Client: The target is a HicA family toxin from an alphaproteobacterial type II toxin-antitoxin system. Where does my nanobody sit on it?

Target: MADYRRDLIKILKASGCEFVRQANGSHELWQSPISGKRFVVQHDLRSRKSANNILKQAGIDEAF

Starting nanobody: QVQLVESGGGLVQAGGSLRLSCAVSGRTSSIYFVGWFRQAPGKEREFVAGIRWINDKTYVADSAKGRFTISRDNAKNSVYLQMDSLKPEDTALYYCAAFAPPDDDDDDSYRLYVYWGQGTQVTVSS

Structure prediction before any mutation:
Amino acid sequence: MADYRRDLIKILKASGCEFVRQANGSHELWQSPISGKRFVVQHDLRSRKSANNILKQAGIDEAF
Amino acid sequence: QVQLVESGGGLVQAGGSLRLSCAVSGRTSSIYFVGWFRQAPGKEREFVAGIRWINDKTYVADSAKGRFTISRDNAKNSVYLQMDSLKPEDTALYYCAAFAPPDDDDDDSYRLYVYWGQGTQVTVSS
């Protein structure tokens, strides 16, 4: 069963993204210096499409 | 601690070129990302280009794509910004910044500290 969260967080940190705060439930708010955007990372990230959408919001041109 | 010293700024005619250098020292093995940022008077600091420390993957802001190139020299612990086809709107104070975990102690921390240089002025005249 695929789980993208761990690998996504590695990519985010390596690209200068940082955790901003815990949001509702298990959601986390992150920020990218590249895109200048804040975006949500959910705790249970099993969808490749959702992981890639987070990368796009961060301005990171990689994909799973 | 990480320390950064920028150099290479100056006055240049539109269409000209400059190469900025960022000398990085201290705990350089813990760095995740180094970026160039710029700030014009009365404006917020904005991302220009960055490089991922582990694999040298680069990112360049849309406003600079095709004109600016970021690179790194591991032997000198230096990061460079080659700026070509300069425009008056590129006029700004340019900073390099290193993104690294706080202190030596916790790879599990979500937080990154940002260490800034003092900046180098780039002025592009028409």

Consultant: It covers the target's helix end at Lys13 to Ser15, the following Gly16, a strand surface including Phe19, Glu28 and Trp30, and loops bearing Pro33, Ile34 and Ile60 to Glu62. Every structure and outcome here is a computed prediction, and none comes from an experiment.

Client: The first candidate is Tyr110→Lys + Tyr113→Thr, in the nanobody's CDR3. Tyr110 hydrogen-bonds to target Arg5 and Glu28 and rests against Phe19 and Trp30; Tyr113 has no lasting contact.

Consultant: The modelled interface improves, making this the working design. Lys110 keeps the packing, forms a salt bridge with target Glu28 and bonds backbone to backbone with Phe19, though it lies near positive Arg5. Binder Arg111 now reaches target Phe19, and binder Leu112 reaches Glu18. The loop may fit the strand better, but neither mutation can be credited alone.

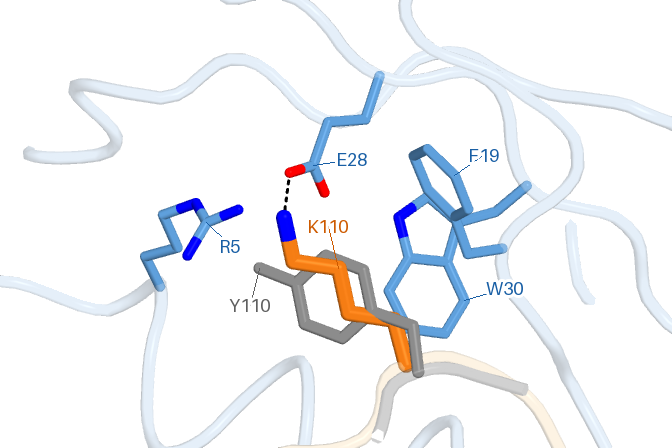
Tyr110→Lys, with the old side chain gray, the new one orange, and target Arg5, Phe19, Glu28 and Trp30 blue. In every panel, a dashed line is a polar contact in that particular model; the text counts only contacts that most of the models share.

Client: What about Phe99→Gly + Leu112→Pro in CDR3? Phe99 covers target Gly16 and Pro33; Leu112 touches Gly16 and Glu18, with a backbone hydrogen bond to the latter.

Consultant: This is computed to be very unfavorable, leaving no reliable binding arrangement. Glycine removes the ring and proline lacks a backbone NH, so both packing and hydrogen bonding may suffer.

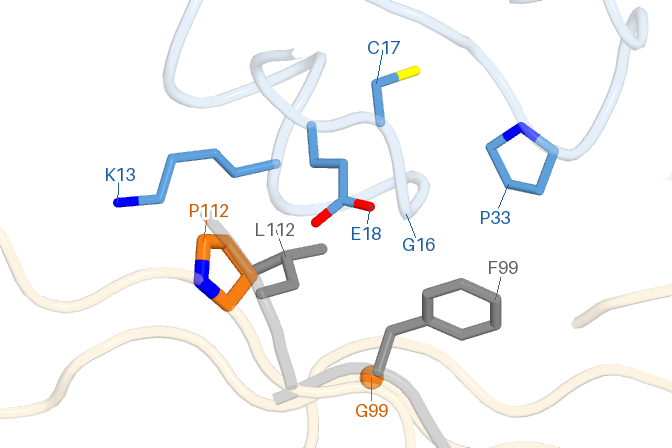
Phe99→Gly + Leu112→Pro, overlaid on the earlier pose, with target Gly16, Glu18 and Pro33.

Client: And Phe33→Asn + Leu112→Tyr? Phe33, in CDR1, lies against target Ser15, Gly16 and Ile34, sharing Gly16 with the binder's Leu112.

Consultant: They are expected to hurt badly. The nanobody cannot be placed confidently; perhaps asparagine offers too little nonpolar surface while tyrosine crowds the target.

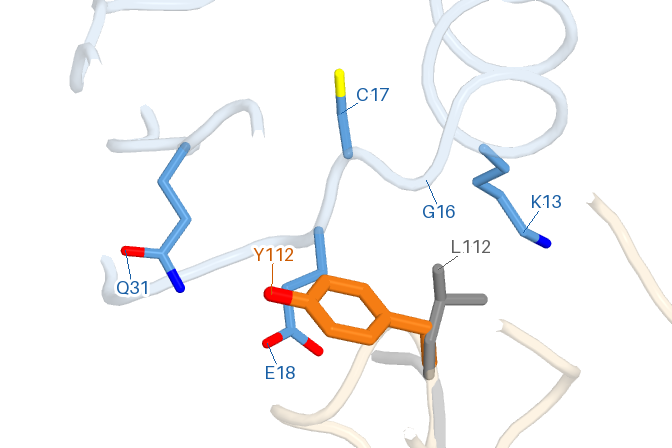
Leu112→Tyr, superimposed on the earlier pose, near target Gly16 and Glu18.

Client: Take Phe33→His + Tyr59→Asn. Both original rings, the second in CDR2, touch target Ile34.

Consultant: The modelled interface deteriorates. His33 keeps target Ser15 and Gly16 but loses Ile34, while Asn59 retains Ile34 and bonds to Asp61's backbone. Binder Arg111 also leaves target Phe19. The new bond apparently cannot repay the lost packing.

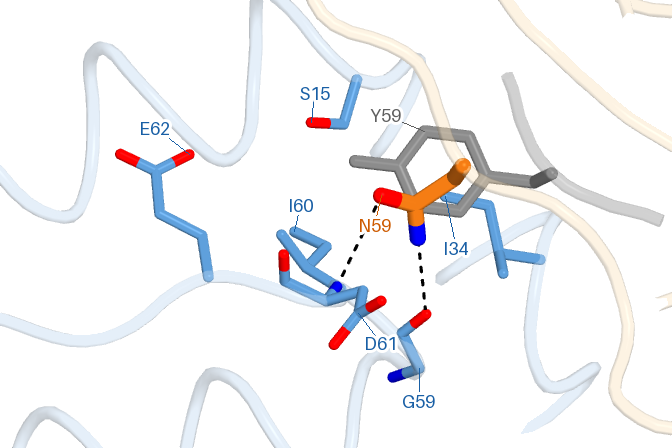
Tyr59→Asn beside target Ile34 and Asp61.

Client: How does Lys57→His + Leu112→His fare? Lys57 only grazes target Asp61 and Glu62; Leu112 sits on Gly16 and Glu18.

Consultant: It is predicted to diminish binding. Yet His57 hydrogen-bonds to target Asp61, His112 adds Cys17 packing and a bond to Gly16's backbone, and binder Tyr59 bonds to target Ser15. These gains leave the result unexplained.

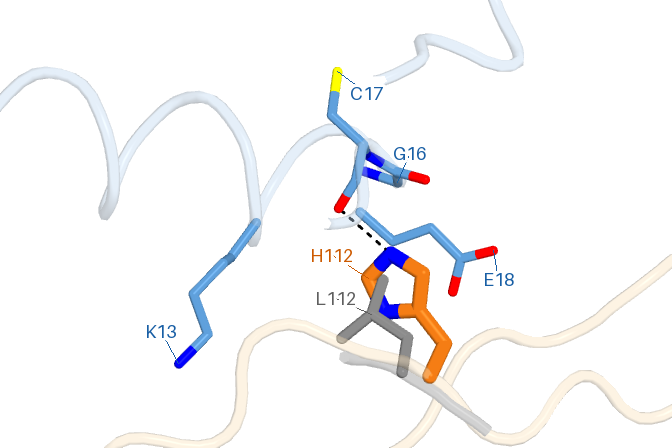
Leu112→His against target Gly16, Cys17 and Glu18.

Client: Consider Tyr59→Phe + Leu112→Tyr, where the original residues meet target Ile34 and the Gly16/Glu18 patch, respectively.

Consultant: The pair is computed to be unfavorable. Phe59 touches target Ile60 as well as Ile34, but Tyr112 trades leucine's contacts for Lys13. Losing the backbone bond to target Glu18 is a plausible cost.

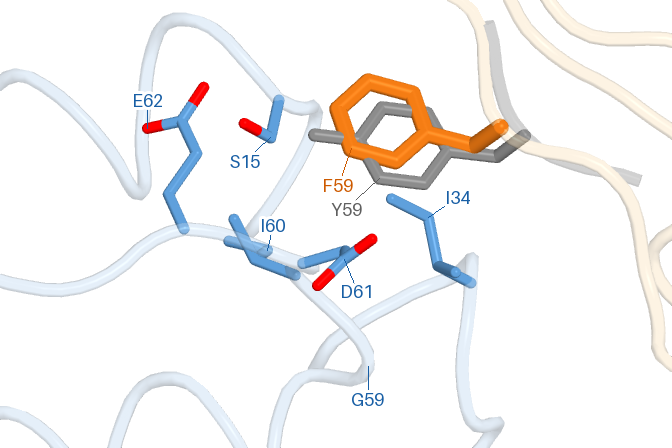
Tyr59→Phe near target Ile34 and Ile60.

Client: What of Phe33→Glu + Arg52→Trp? Phe33 spans target Ser15, Gly16 and Ile34. Arg52, in CDR2, touches target Ala14, hydrogen-bonds to Ser15 and forms a salt bridge with Glu62.

Consultant: Predicted binding diminishes sharply, and no dependable pose emerges. The mutations probably bury a negative charge while removing a useful positive one.

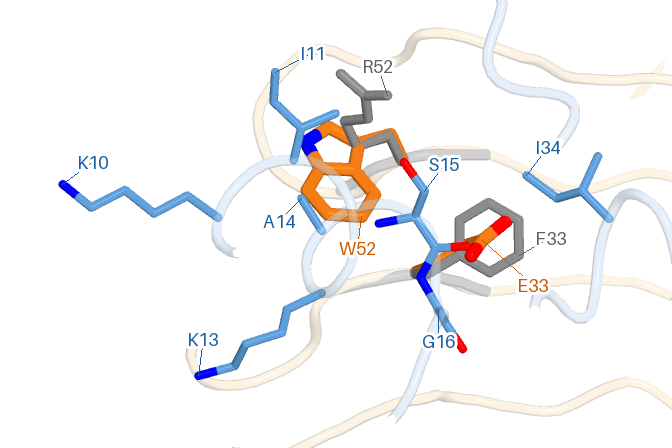
Phe33→Glu + Arg52→Trp, laid over the earlier pose, with target Ala14, Ser15 and Ile34.

Client: Suppose the two rings on target Ile34 change through Phe33→Met + Tyr59→Lys.

Consultant: That is expected to hurt greatly, with the nanobody's placement uncertain. Flexible methionine may be a poor stand-in for a flat ring, and lysine brings charge to a nonpolar patch.

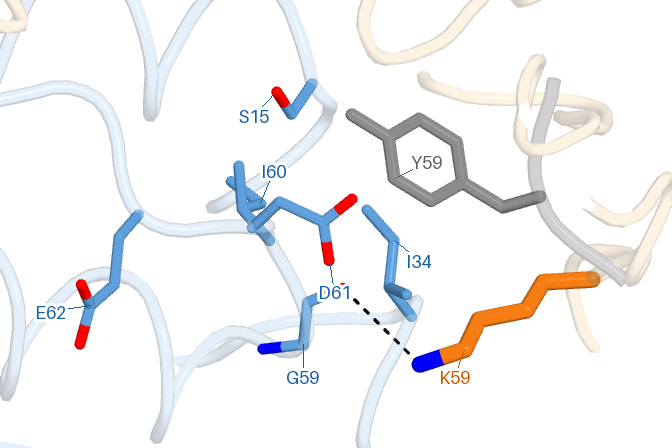
Tyr59→Lys with target Ile34, Ile60 and Glu62.

Client: Then Phe33→Ser + Arg52→Leu? Both original side chains contact target Ser15, and the arginine pairs with Glu62.

Consultant: This is computed to be strongly unfavorable, without a trustworthy complex. Serine is presumably too small to fill the ring's space, and leucine cannot make arginine's polar bonds.

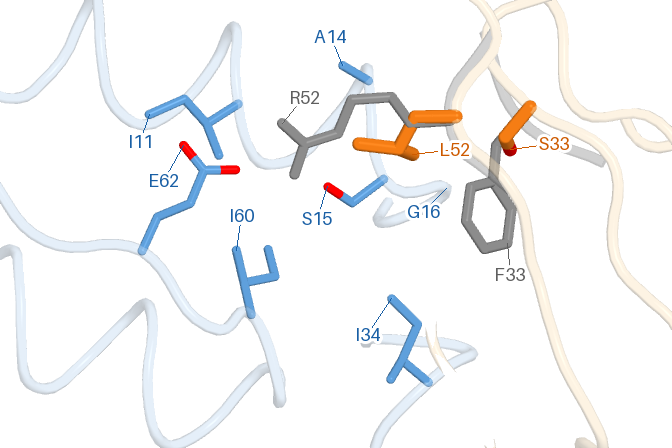
Phe33→Ser + Arg52→Leu, placed on the earlier pose, beside target Ser15, Ile34 and Glu62.

Client: How about Asp56→Gly + Lys110→Tyr? Asp56 has no stable partner, while Lys110 bonds to target Glu28 and Phe19.

Consultant: The modelled interface deteriorates. Tyr110 hydrogen-bonds to target Arg5 and Glu28 and adds Ile9, but the salt bridge and backbone bond go, as does binder Arg111's packing on target Phe19. Those losses may matter, or glycine may loosen CDR2.

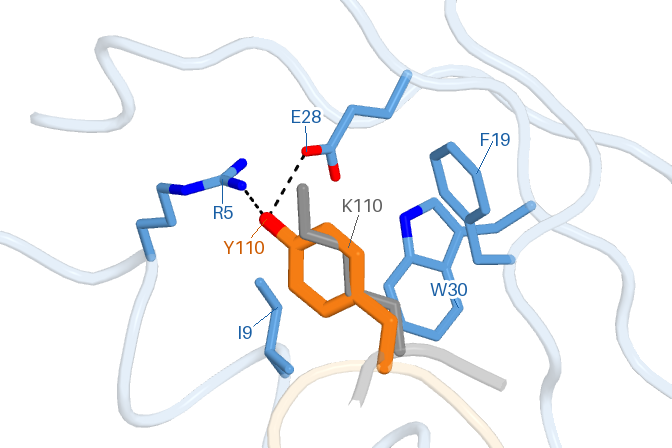
Lys110→Tyr among target Arg5, Ile9, Phe19 and Glu28.

Client: Phe99→Tyr + Leu112→Tyr changes two residues that share target Gly16. What happens?

Consultant: Binding is predicted to diminish steeply, and no convincing pose remains. Enlarging both side chains could overcrowd a spot where they approach the target's backbone.

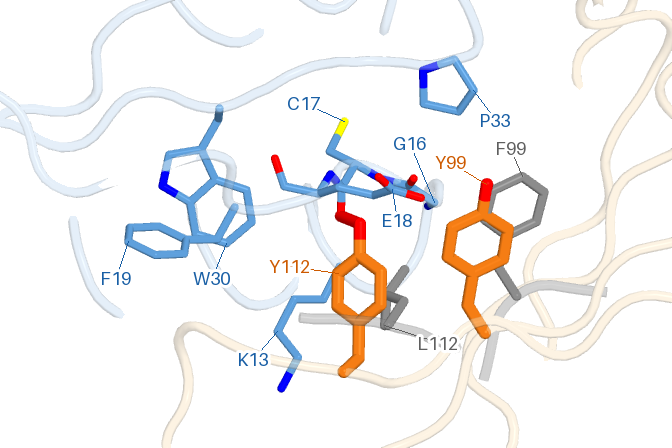
Phe99→Tyr + Leu112→Tyr around target Gly16, Glu18 and Pro33.

Client: And Tyr32→Leu + Leu112→Tyr? Tyr32, in CDR1, leans on target Lys13 and Ala14; Leu112 holds Gly16 and Glu18.

Consultant: The modelled interface deteriorates severely. Leu32 keeps the same partners, and binder Phe33 gains target Ala14. Tyr112 touches target Gly16 and bonds to Cys17's backbone but loses Glu18, while binder Lys110 loses target Trp30. This suggests a displaced CDR3.

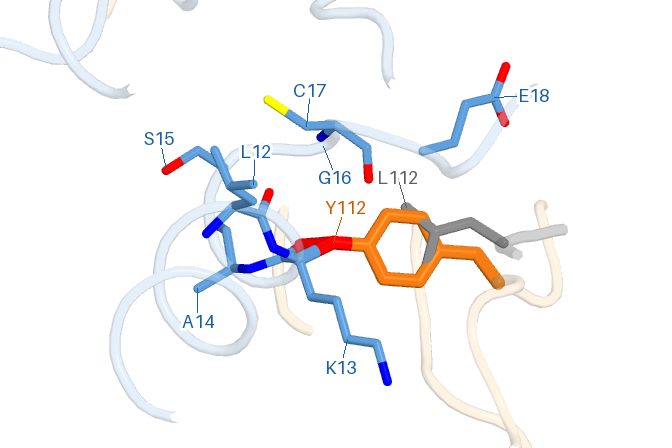
Leu112→Tyr alongside target Gly16, Cys17 and Glu18.

Client: What does Lys110→Tyr + Arg111→Tyr do? Both original residues touch target Phe19; the lysine pairs with Glu28, and the arginine bonds to Val20's backbone.

Consultant: Predicted binding is essentially unchanged, so the working design stays. Both tyrosines contact target Phe19, and Tyr110 adds Ile9 and hydrogen-bonds to Arg5 and Glu28. That may offset losing the salt bridge and the bonds to the target's backbone.

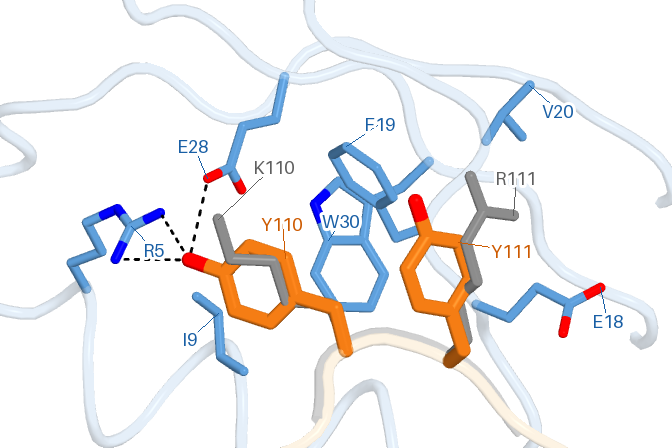
Lys110→Tyr + Arg111→Tyr with target Arg5, Phe19, Val20 and Glu28.

Client: Consider Phe99→Lys + Lys110→Asp, replacing the ring on target Gly16 and Pro33 and the charged partner of Glu28.

Consultant: It is expected to hurt substantially, leaving no well-defined complex. Aspartate probably repels target Glu28, while lysine puts a charge where a nonpolar ring sat.

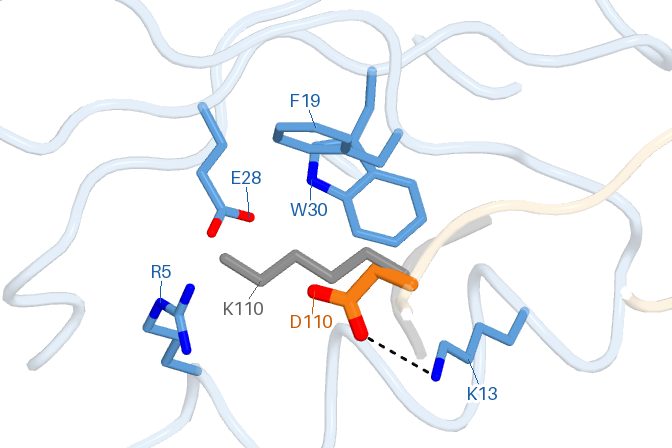
Lys110→Asp near target Arg5, Phe19 and Glu28.

Client: What about Tyr32→Asn + Tyr59→Phe? The first tyrosine meets target Lys13 and Ala14, the second Ile34.

Consultant: This is predicted to boost binding and becomes the working design. Asn32 keeps both partners and bonds to target Lys13's backbone; Phe59 covers target Ile34 and Ile60. From this pair alone, either the bond or the nonpolar packing could be responsible.

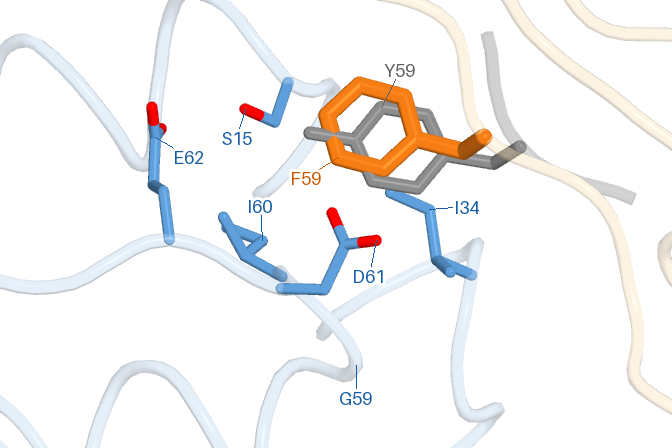
Tyr59→Phe beside target Ile34 and Ile60.

Client: From there, Phe59→Tyr + Phe99→Tyr? Phe59 rests on those two isoleucines, Phe99 on target Gly16 and Pro33.

Consultant: The combination is computed to be unfavorable. Both rings keep their partners, so the contacts offer no explanation, though hydroxyls may be costly in nonpolar surroundings.

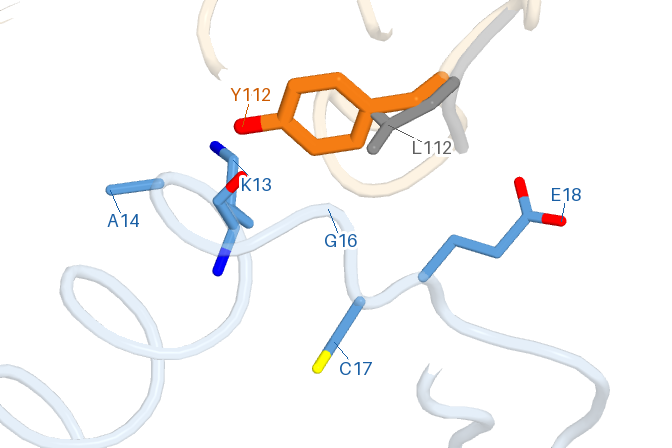
Leu112→Tyr, a mutation in a separate candidate, overlaid on the earlier pose near target Gly16 and Glu18.

Client: One candidate precedes that pair, from the same working design: Phe33→Tyr + Leu112→Tyr. Both original residues touch target Gly16. How does it fare?

Consultant: It is expected to hurt severely, with no credible placement. Even a hydroxyl may crowd position 33, but Tyr112 could also be to blame. The working design therefore still has Phe33 and Leu112 when Phe59→Tyr + Phe99→Tyr is applied.

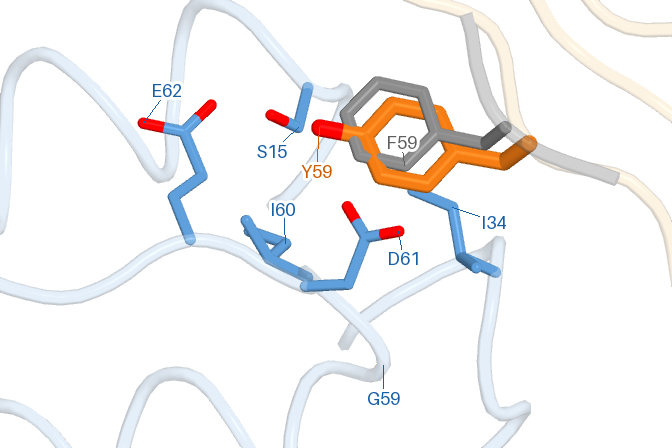
Phe59→Tyr against target Ile34 and Ile60.

Client: And Asn32→Tyr alone? Asn32 touches target Lys13 and Ala14 and bonds to Lys13's backbone.

Consultant: The modelled interface improves, and this becomes the working design. Tyr32 gives up the bond but keeps both partners, perhaps covering them more broadly. The earlier gain thus traces to Tyr59→Phe, which also implicates Leu112→Tyr in the candidate combining those two.

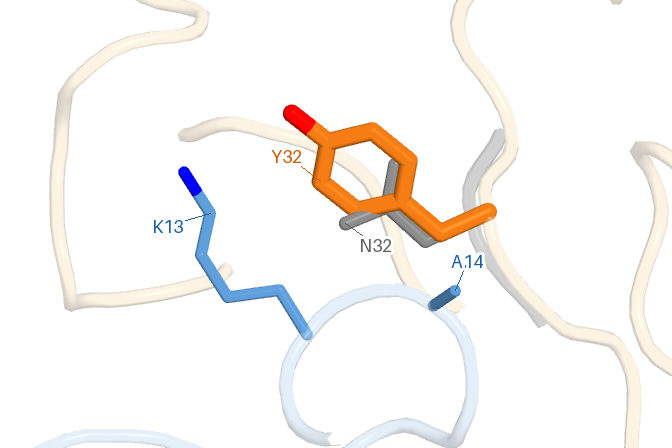
Asn32→Tyr beside target Lys13 and Ala14.

Client: How about Phe99→Tyr + Pro102→Ser? Phe99 contacts target Gly16 and Pro33; Pro102 has no persistent partner.

Consultant: They are expected to hurt. Tyr99 keeps the same contacts and Ser102 gains none, so the cause is unclear; a poorly accommodated hydroxyl or a looser CDR3 is possible.

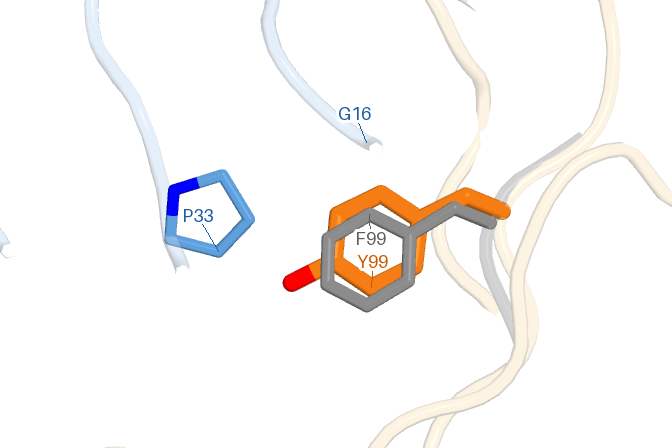
Phe99→Tyr with target Gly16 and Pro33.

Client: Which design comes out best overall?

Consultant: The one carrying Tyr59→Phe + Tyr110→Lys + Tyr113→Thr. It is computed to be far more favorable than the start, with a confidently modelled interface.

Its sequence: QVQLVESGGGLVQAGGSLRLSCAVSGRTSSIYFVGWFRQAPGKEREFVAGIRWINDKTFVADSAKGRFTISRDNAKNSVYLQMDSLKPEDTALYYCAAFAPPDDDDDDSKRLTVYWGQGTQVTVSS

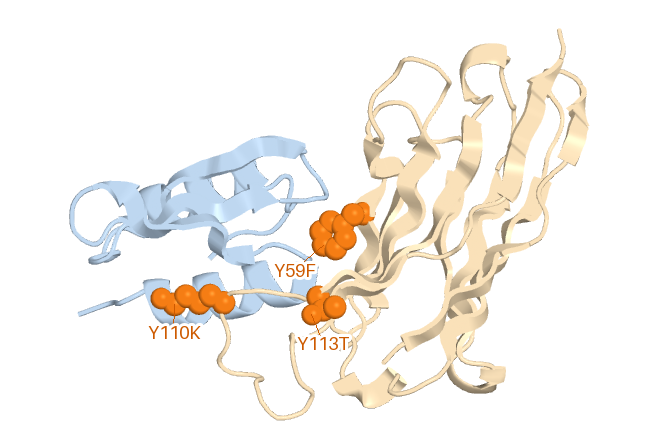
The whole final complex, with the target pale blue, the binder pale orange and side chains differing from the start as orange spheres.

Client: What does this target want from a binder?

Consultant: The predictions favor a nonpolar core over target Gly16, Pro33, Ile34 and Ile60, supplied by binder Phe33, Phe59 and Phe99 with framework Phe37 and Phe47. Around it, they favor Tyr32 on the target helix, Arg52 paired with target Glu62, and Leu112 with its backbone bond to target Glu18. Lys110 suits target Glu28, although tyrosines at both 110 and 111 do about as well.

They disfavor tyrosine at 112 and, on evidence from paired mutations only, replacing Phe33, Phe99 or Arg52, or putting aspartate at 110. Extra hydrogen bonds do not reliably boost predicted binding, so preserve the close packing first.